Side-chain requirements of a nanobody against a Pneumocystis deaminase domain

A helical tyrosine is the landmark of the site studied here, on a CMP/dCMP-type deaminase domain-containing protein from Pneumocystis. The binder, a nanobody, approaches it with all three of its CDR loops. All structures and binding effects below are predictions of a model, and none is an experimental finding.

Target sequence: MNQQTDEYFMKEAIKEANKCTPTKKAFCVGAVIVKNGKIESRGFSRELPNNTHAEECALMKLPDIKIAISAEMYTTMEPCSIRLSGKLPCVNRIIYSGIKRVVFGVKEPNTFVKCTGMSTLRKHGIEVKFIQKMEKECLNIAQQGHS

Starting nanobody: QVQLQESGGGLVQAGGSLTLSCAVSGLTLDEYLFGWFRQAPGKEREFVAAIIWFHGRTYYTDSVKGRFTISRDNAKNTVFLQMNSLKPEDTAVYYCAALSVYYLIDFDDPDYYAYWGQGTQVTVSS

Backbone model:
């Protein structure tokens, strides 16, 4: 844990994103959950059934959900704040889990002006950081298969 | 049967302190956020404070930050609101309410809370 940087853990999230099967209609996203400098769980887009997001997968794969309390999440793309029917938004799952800090690599593409994952998380007292220097890499990975 | 019972209200002088309690039964507490709301005569019910039972994260409206503390006691299935440095403007009926974690984004909107207590009066004299 000690001496590791946000860039190191974002690279681990990028490794997860590269495991996604690219599709024309969805982003390839990776996430890791870190506590005390140790990766406790990993996830990537659609890793689990029912069109799961990377953040959701990382949370669901924790051996004990209590590990998420005061943990940090690194995700290659800003968590979504809006779901249309039936499913919890990723930000809701993050808030409920007790994660204290979220670091992301690329902002959600600008389709919504009123509501973003960042502002929702901050309203709930979660620290949010954008690693701009890694944005191009995270975006390129997210858009694999969109050609 | 879900029940939320507030207690601890009363009359107190400005600058004084009061502790409200909300005993909860009939719910799986880890699936809820618990909030305190207050309503002064002629005003709408307003959000005061909330706590997510599972991990204890708290929320406060700006006017009470630093003066009020929400907490819970797992052994007693009870939510508390410690009110310090009370002002006449804090005079209201205080309500305990429960919100499903499904609606956590809407924690400050009373319309999303499924269960409510009957309220307890707090009166702060100058």
């Amino acid at each position: 844990m000690n001496q590791q940087t946000d860039e190191y853990f974002m690279k681990e999230a990028i490794k997860e994103a590269n495991k996604c099967t690219p599709t024309k209609k969805a982003f390839c996203v990776g996430a890791v959950i870190v506590k005390n400098g140790k990766i406790e769980s990993r996830g990537f887009s659609r890793e689990l059934p029912n069109n799961t997001h990377a953040e959701e997968c990382a949370l669901m794969k924790l051996p004990d959900i209590k590990i998420a309390i005061s943990a940090e999440m690194y995700t290659t793309m800003e968590p979504c704040s809006i779901r249309l029917s039936g499913k919890l938004p990723c930000v809701n799952r993050i808030i409920y889990s007790g994660i204290k800090r979220v670091v992301f690599g690329v902002k959600e593409p600008n389709t919504f002006v009123k509501c973003t994952g960042m502002s929702t998380l901050r309203k709930h007292g979660i620290e949010v950081k954008f690693i701009q220097k890694m944005e191009k890499e995270c975006l390129n990975i997210a858009q694999q298969g969109h050609s | 049967q879900v029940q939320l019972q507030e207690s601890g209200g009363g009359l107190v002088q400005a600058g004084g302190s009061l502790t409200l309690s909300c005993a909860v039964s009939g719910l799986t507490l880890d699936e809820y956020l618990f909030g305190w709301f207050r309503q002064a005569p002629g005003k709408e019910r307003e959000f005061v404070a909330a706590i997510i039972w599972f991990h204890g994260r708290t929320y406060y409206t700006d006017s009470v930050k630093g003066r009020f503390t929400i907490s819970r006691d797992n052994a007693k299935n009870t939510v508390f609101l410690q009110m310090n440095s009370l002002k006449p403007e804090d005079t209201a009926v205080y309500y305990c309410a429960a919100l499903s974690v499904y609606y956590l984004i809407d924690f400050d909107d009373p319309d999303y809370y499924a269960y409510w207590g009957q309220g307890t009066q707090v009166t702060v004299s100058s």

Residues are numbered sequentially along each chain, without an antibody numbering scheme. At the start, the tyrosine, target Tyr96, receives a backbone hydrogen bond from binder Asp30 in CDR1. It also meets Phe54 and His55 of CDR2, and Val101 and Leu104 of CDR3. The rest of CDR3 extends to target Leu88, Thr120, Lys123 and His124. Every swap is made in the binder and judged against the reference, the best design up to that point.

1. For F107P, the predicted binding outlook is strongly negative. Phe107 of CDR3 lies against target Lys123 and His124, whereas the proline mutant has no reliable docked structure. Proline removes a broad aromatic face and constrains the backbone, and either effect could unsettle the loop. The starting design remains the reference.

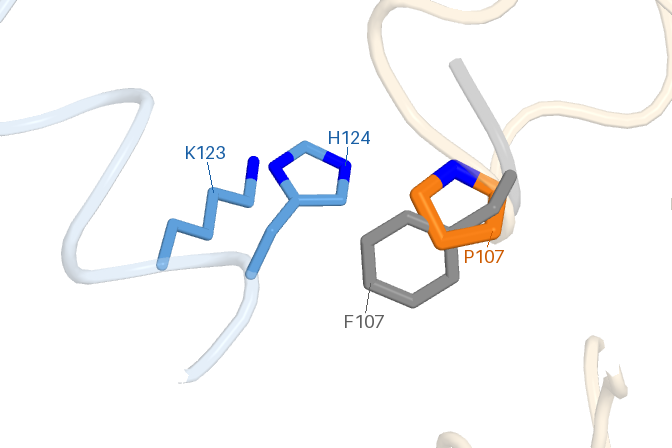
Close-up of F107P with target Lys123 and His124, showing the old side chain in gray, the new one in orange and target residues in blue. Throughout, dashed lines are the polar contacts of just the one model drawn; the text goes by what most predictions agree on, which may be fewer bonds.

2. Of the reference and the Y102D mutant, the better predicted binder is the mutant. Tyr102 of CDR3 rests on target Leu88. Aspartate keeps that contact and adds a backbone hydrogen bond to target Arg83. The ring thus seems dispensable, and a small acidic residue may sit more comfortably near the arginine, although no salt bridge between them appears. Y102D enters the reference.

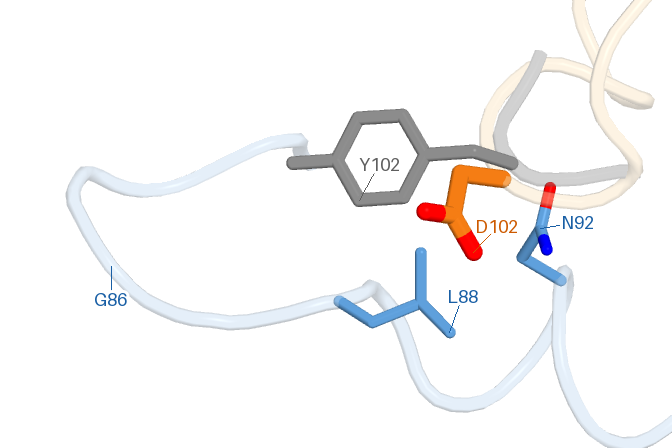
Close-up of Y102D with target Gly86, Leu88 and Asn92.

3. Were the binder to take on D108A, the expected result would be a large loss of binding. Asp108 of CDR3 forms a salt bridge with target Lys123, and with alanine the complex cannot be modelled with confidence. The lost charge pairing is one plausible cause, but the aspartate may also help shape the loop. Asp108 stays.

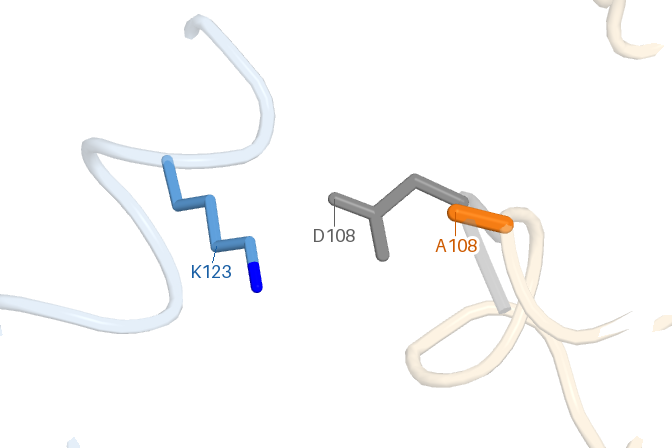
Close-up of D108A with target Lys123.

4. With F54L, the computed outlook is sharply unfavorable. Phe54 of CDR2 spreads across target Ile65, Lys66, Ile69 and Tyr96, while the leucine mutant finds no dependable binding position. Leucine is also hydrophobic, so this patch probably needs the size and flatness of the ring. The swap is discarded.

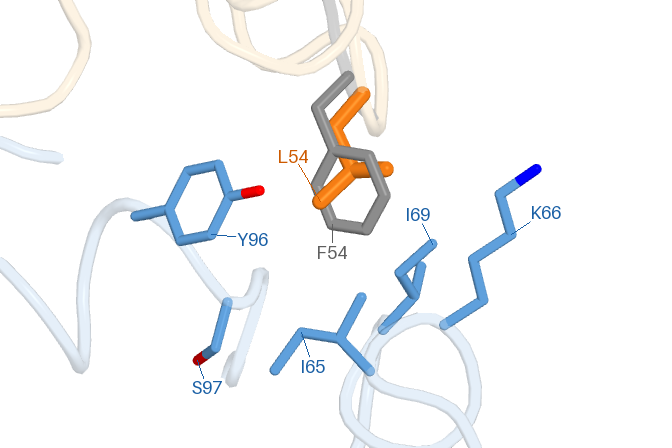
Close-up of F54L with target Ile65, Lys66, Ile69, Tyr96 and Ser97.

5. Between the V101S mutant and the reference, the prediction favors the mutant. In this CDR3 position, valine and serine both touch target Tyr96 and form a backbone hydrogen bond to target Asn92. Elsewhere, binder Ile105 gains contact with Asn92, and binder Arg57 loses a hydrogen bond to the backbone of target Ile95. A smaller side chain may let CDR3 settle closer to the helix. V101S is carried forward with Y102D.

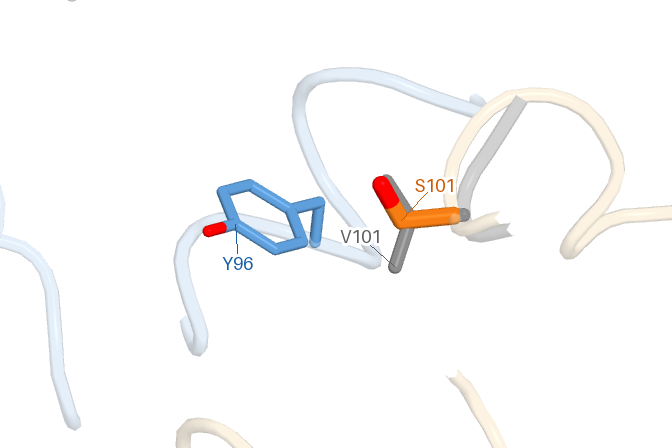
Close-up of V101S with target Tyr96.

6. Adopting R57M would weaken predicted binding. Arg57 of CDR2 now hydrogen-bonds to the backbone of target Ile99 and leans on target Ile126. Methionine only grazes target His124, and a new hydrogen bond from binder Tyr59 to the His124 backbone does not make up the difference. Methionine has no side-chain donor for backbone carbonyls, which may account for the decline. Arg57 is retained.

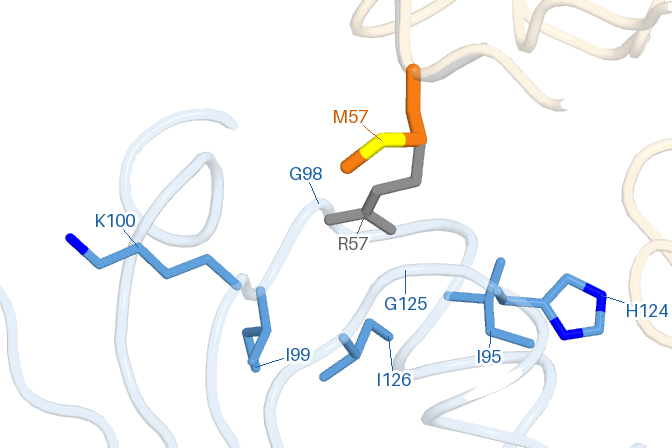
Close-up of R57M with target Ile95, Gly98, Ile99, Lys100, His124, Gly125 and Ile126.

7. For D102Y, which restores the original CDR3 tyrosine, the modelled outlook is negative. Both residues contact target Leu88, but with tyrosine the neighboring binder Tyr103 loses touch with target Arg83. In agreement with mutant 2, aspartate seems to help this part of the loop approach the arginine. The reference keeps Asp102.

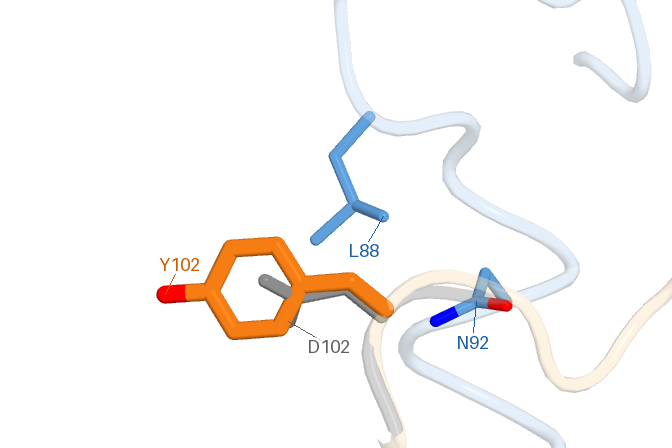
Close-up of D102Y with target Leu88 and Asn92.

8. Of the reference and the L29V mutant, neither is clearly the better predicted binder. Position 29 in CDR1 has no persistent contact with the target as either leucine or valine. A modest hydrophobic change outside the interface appears to be tolerated, and the reference is unchanged.

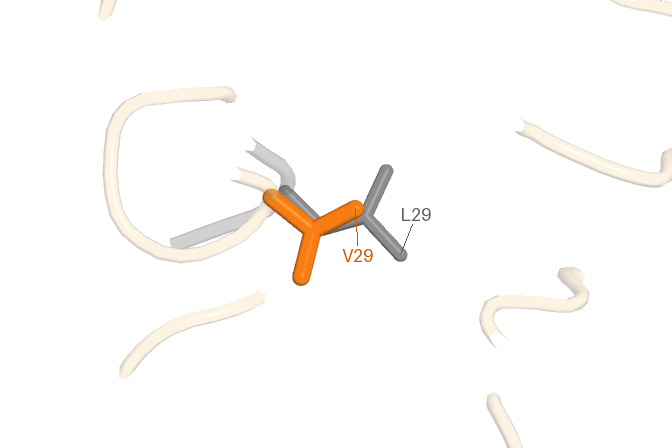
Close-up of L29V, with no target residue near enough to be drawn.

9. If the binder carried I105L, its computed binding would fall steeply. Ile105 of CDR3 nestles among target Pro89, Val91, Asn92 and Thr120, but leucine meets target His124 instead. Binder Tyr103 leaves target Arg83, binder Leu104 loses its backbone hydrogen bond to His124, and binder Phe107 leaves target Lys123. In CDR2, Ile52, Phe54 and Arg57 gain contacts with target Tyr96, Ser97 and the Ile95 backbone, respectively. Since the side chains are isomers, the position of the branch probably governs how the loop seats. Ile105 stays.

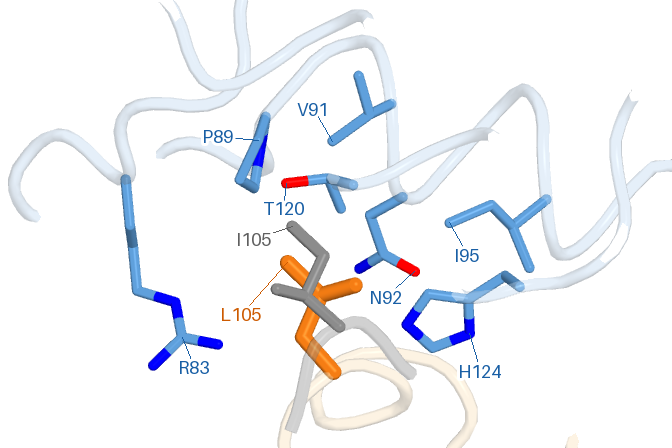
Close-up of I105L with target Arg83, Pro89, Val91, Asn92, Ile95, Thr120 and His124.

10. The predicted outlook for D106S is very poor. Neither aspartate nor serine at this CDR3 position holds a steady contact with the target, so direct contacts do not explain the loss. Binder Tyr103 parts from target Arg83, while binder Asp102 gains a backbone hydrogen bond to target Asn92. The negative charge may attract Arg83 or support the loop's conformation. The swap is dropped.

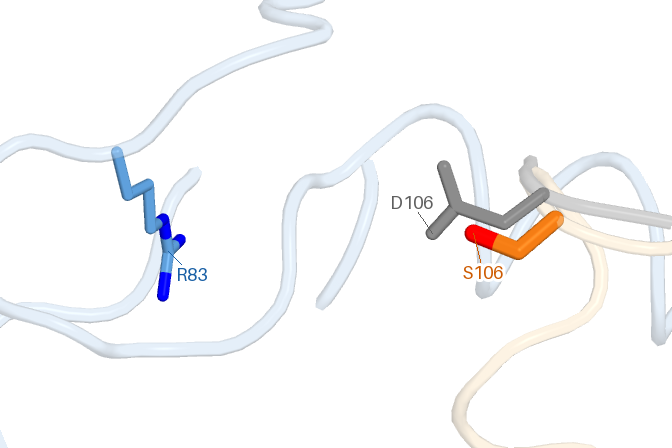
Close-up of D106S with target Arg83.

11. When F54L is tried on the present reference, the better predicted binder is the reference by a wide margin. Phe54 here covers target Lys66, Ile69 and Tyr96, and leucine again yields no trustworthy complex. The accepted CDR3 swaps apparently do not relieve the need for this ring, which is kept.

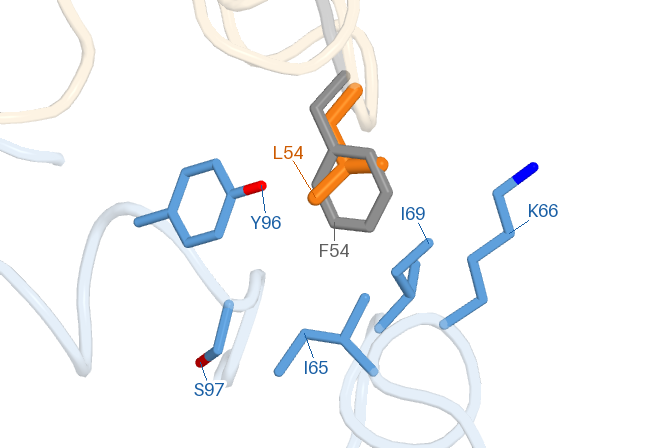
Close-up of F54L with target Ile65, Lys66, Ile69, Tyr96 and Ser97.

12. Were R57K introduced, a large drop in binding would be expected. Lysine gives up the arginine's hydrogen bond to the target Ile99 backbone and its contact with target Ile126, merely brushing target His124 and Gly125. It retains the positive charge yet fares even worse than methionine. The reach and hydrogen-bonding geometry of the guanidinium group therefore seem to matter more than charge alone, and Arg57 remains.

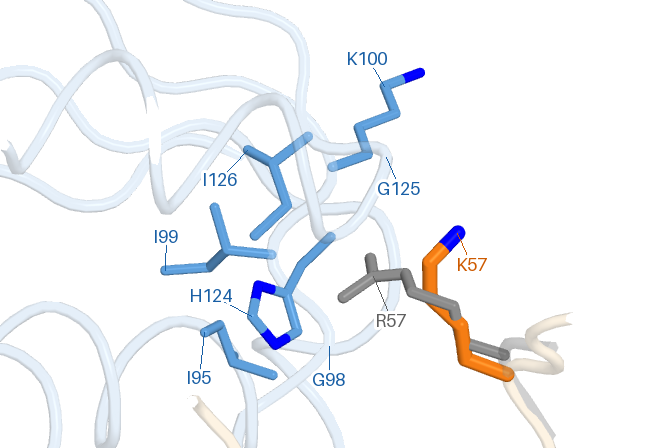
Close-up of R57K with target Ile95, Gly98, Ile99, Lys100, His124, Gly125 and Ile126.

13. For S101Y, the computed outlook is strongly negative. Ser101 lies against target Tyr96, with a backbone hydrogen bond to target Asn92, but the tyrosine mutant cannot be placed reliably on the target. A bulky ring probably crowds the space between CDR3 and the helix. The reference keeps serine.

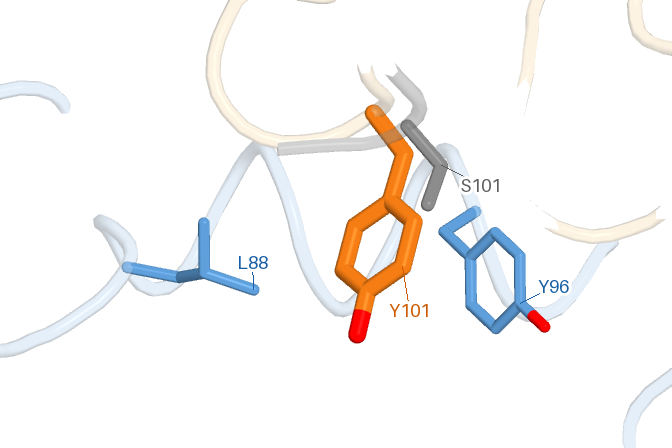
Close-up of S101Y with target Leu88 and Tyr96.

14. Of the S101F mutant and the reference, the reference is predicted to bind far better. Phenylalanine touches target Leu88 as well as Tyr96, but the backbone hydrogen bond to target Asn92 disappears. Binder Asp102 gains such a bond, while binder Leu104 loses its own, and binder Tyr103 and Ile105 leave target Arg83 and Pro89, respectively. Serine outperforms valine and both rings, which suggests that position 101 should be small. Ser101 stays.

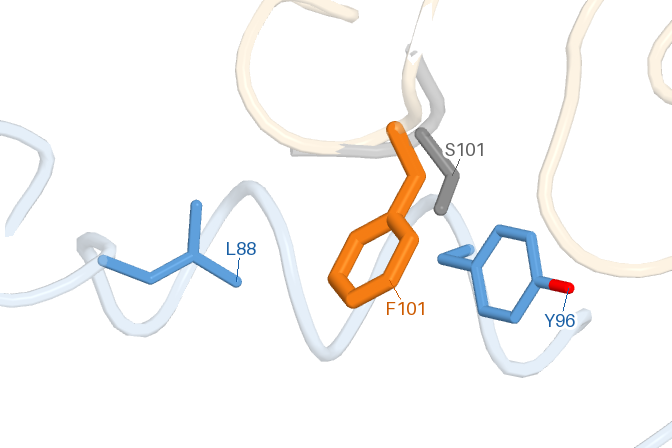
Close-up of S101F with target Leu88 and Tyr96.

15. Taking on I105E would cost the binder much of its predicted binding. The isoleucine's contacts with target Pro89, Val91, Asn92 and Thr120 give way to a complex too uncertain to interpret. Glutamate would bring a charge into a largely nonpolar recess. Taken with the leucine result, this suggests that both shape and hydrophobicity are needed, and the swap is rejected.

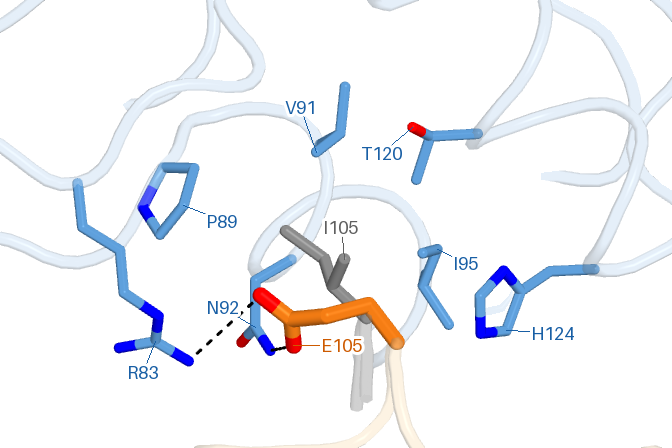
Close-up of I105E with target Arg83, Pro89, Val91, Asn92, Ile95, Thr120 and His124.

16. For Y59L, the predicted outlook is positive. Leucine preserves this CDR2 position's contact with target His124. Binder Arg57 gains packing against target Gly98 and a hydrogen bond to its backbone, and binder Leu104 comes to rest on target Asn92. The smaller side chain may let both loops fit more closely. The salt bridge from binder Asp108 to target Lys123 is lost, so that bridge alone may not explain mutant 3. Y59L joins the reference.

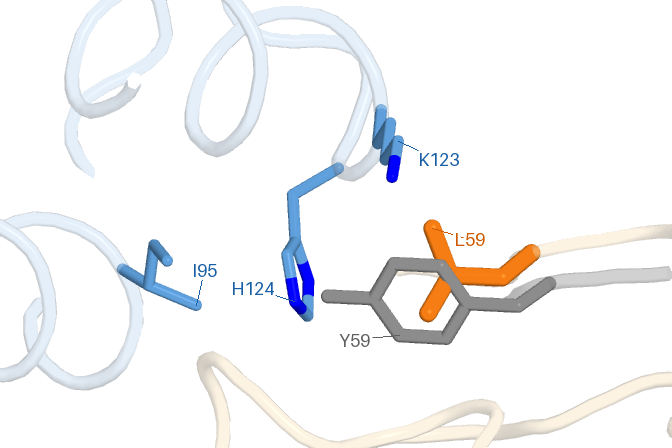
Close-up of Y59L with target Ile95, Lys123 and His124.

The best design overall is Y59L+V101S+Y102D, which has a confidently modelled interface and is predicted to bind far better than the starting nanobody.

Final nanobody: QVQLQESGGGLVQAGGSLTLSCAVSGLTLDEYLFGWFRQAPGKEREFVAAIIWFHGRTLYTDSVKGRFTISRDNAKNTVFLQMNSLKPEDTAVYYCAALSSDYLIDFDDPDYYAYWGQGTQVTVSS

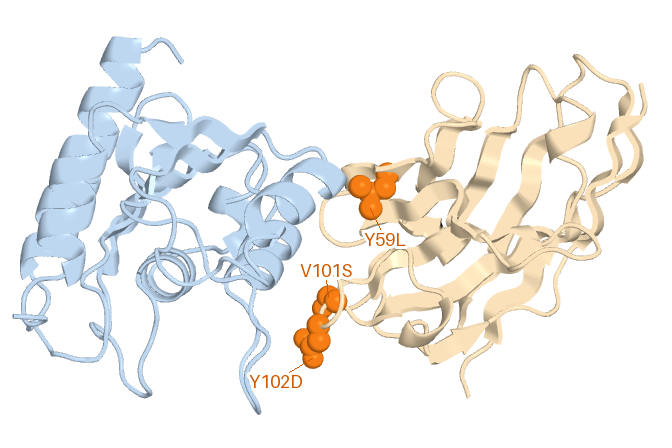
The whole final complex, with the target in pale blue, the binder in pale orange and the side chains that differ from the start as orange spheres.

The predictions favor a binder that covers the surface around target Tyr96 with closely fitted side chains. Phe54 supplies an aromatic face there, Ile105 fits the recess beside target Val91 and Thr120, and Phe107 covers target Lys123 and His124. Arg57 reaches the target backbone at Gly98 and Ile99. Binder Asp30, His55, Tyr103 and Leu104 also contribute contacts, although no swap tests them.

Acidic residues are preferred at binder positions 102, 106 and 108. In the final model, Asp102 makes a backbone hydrogen bond to target Arg83, and Asp106 forms a salt bridge with the same arginine, which offers a possible reason for its sensitivity. Smaller side chains are favored around the anchors: serine at binder position 101, aspartate at 102 and leucine at 59.

The predictions argue against rings at binder position 101, proline at 107, a charge at 105, and removal of the CDR3 aspartates. They also discourage the seemingly conservative swaps F54L, R57K and I105L, since this target appears to select for side-chain shape as well as chemical class.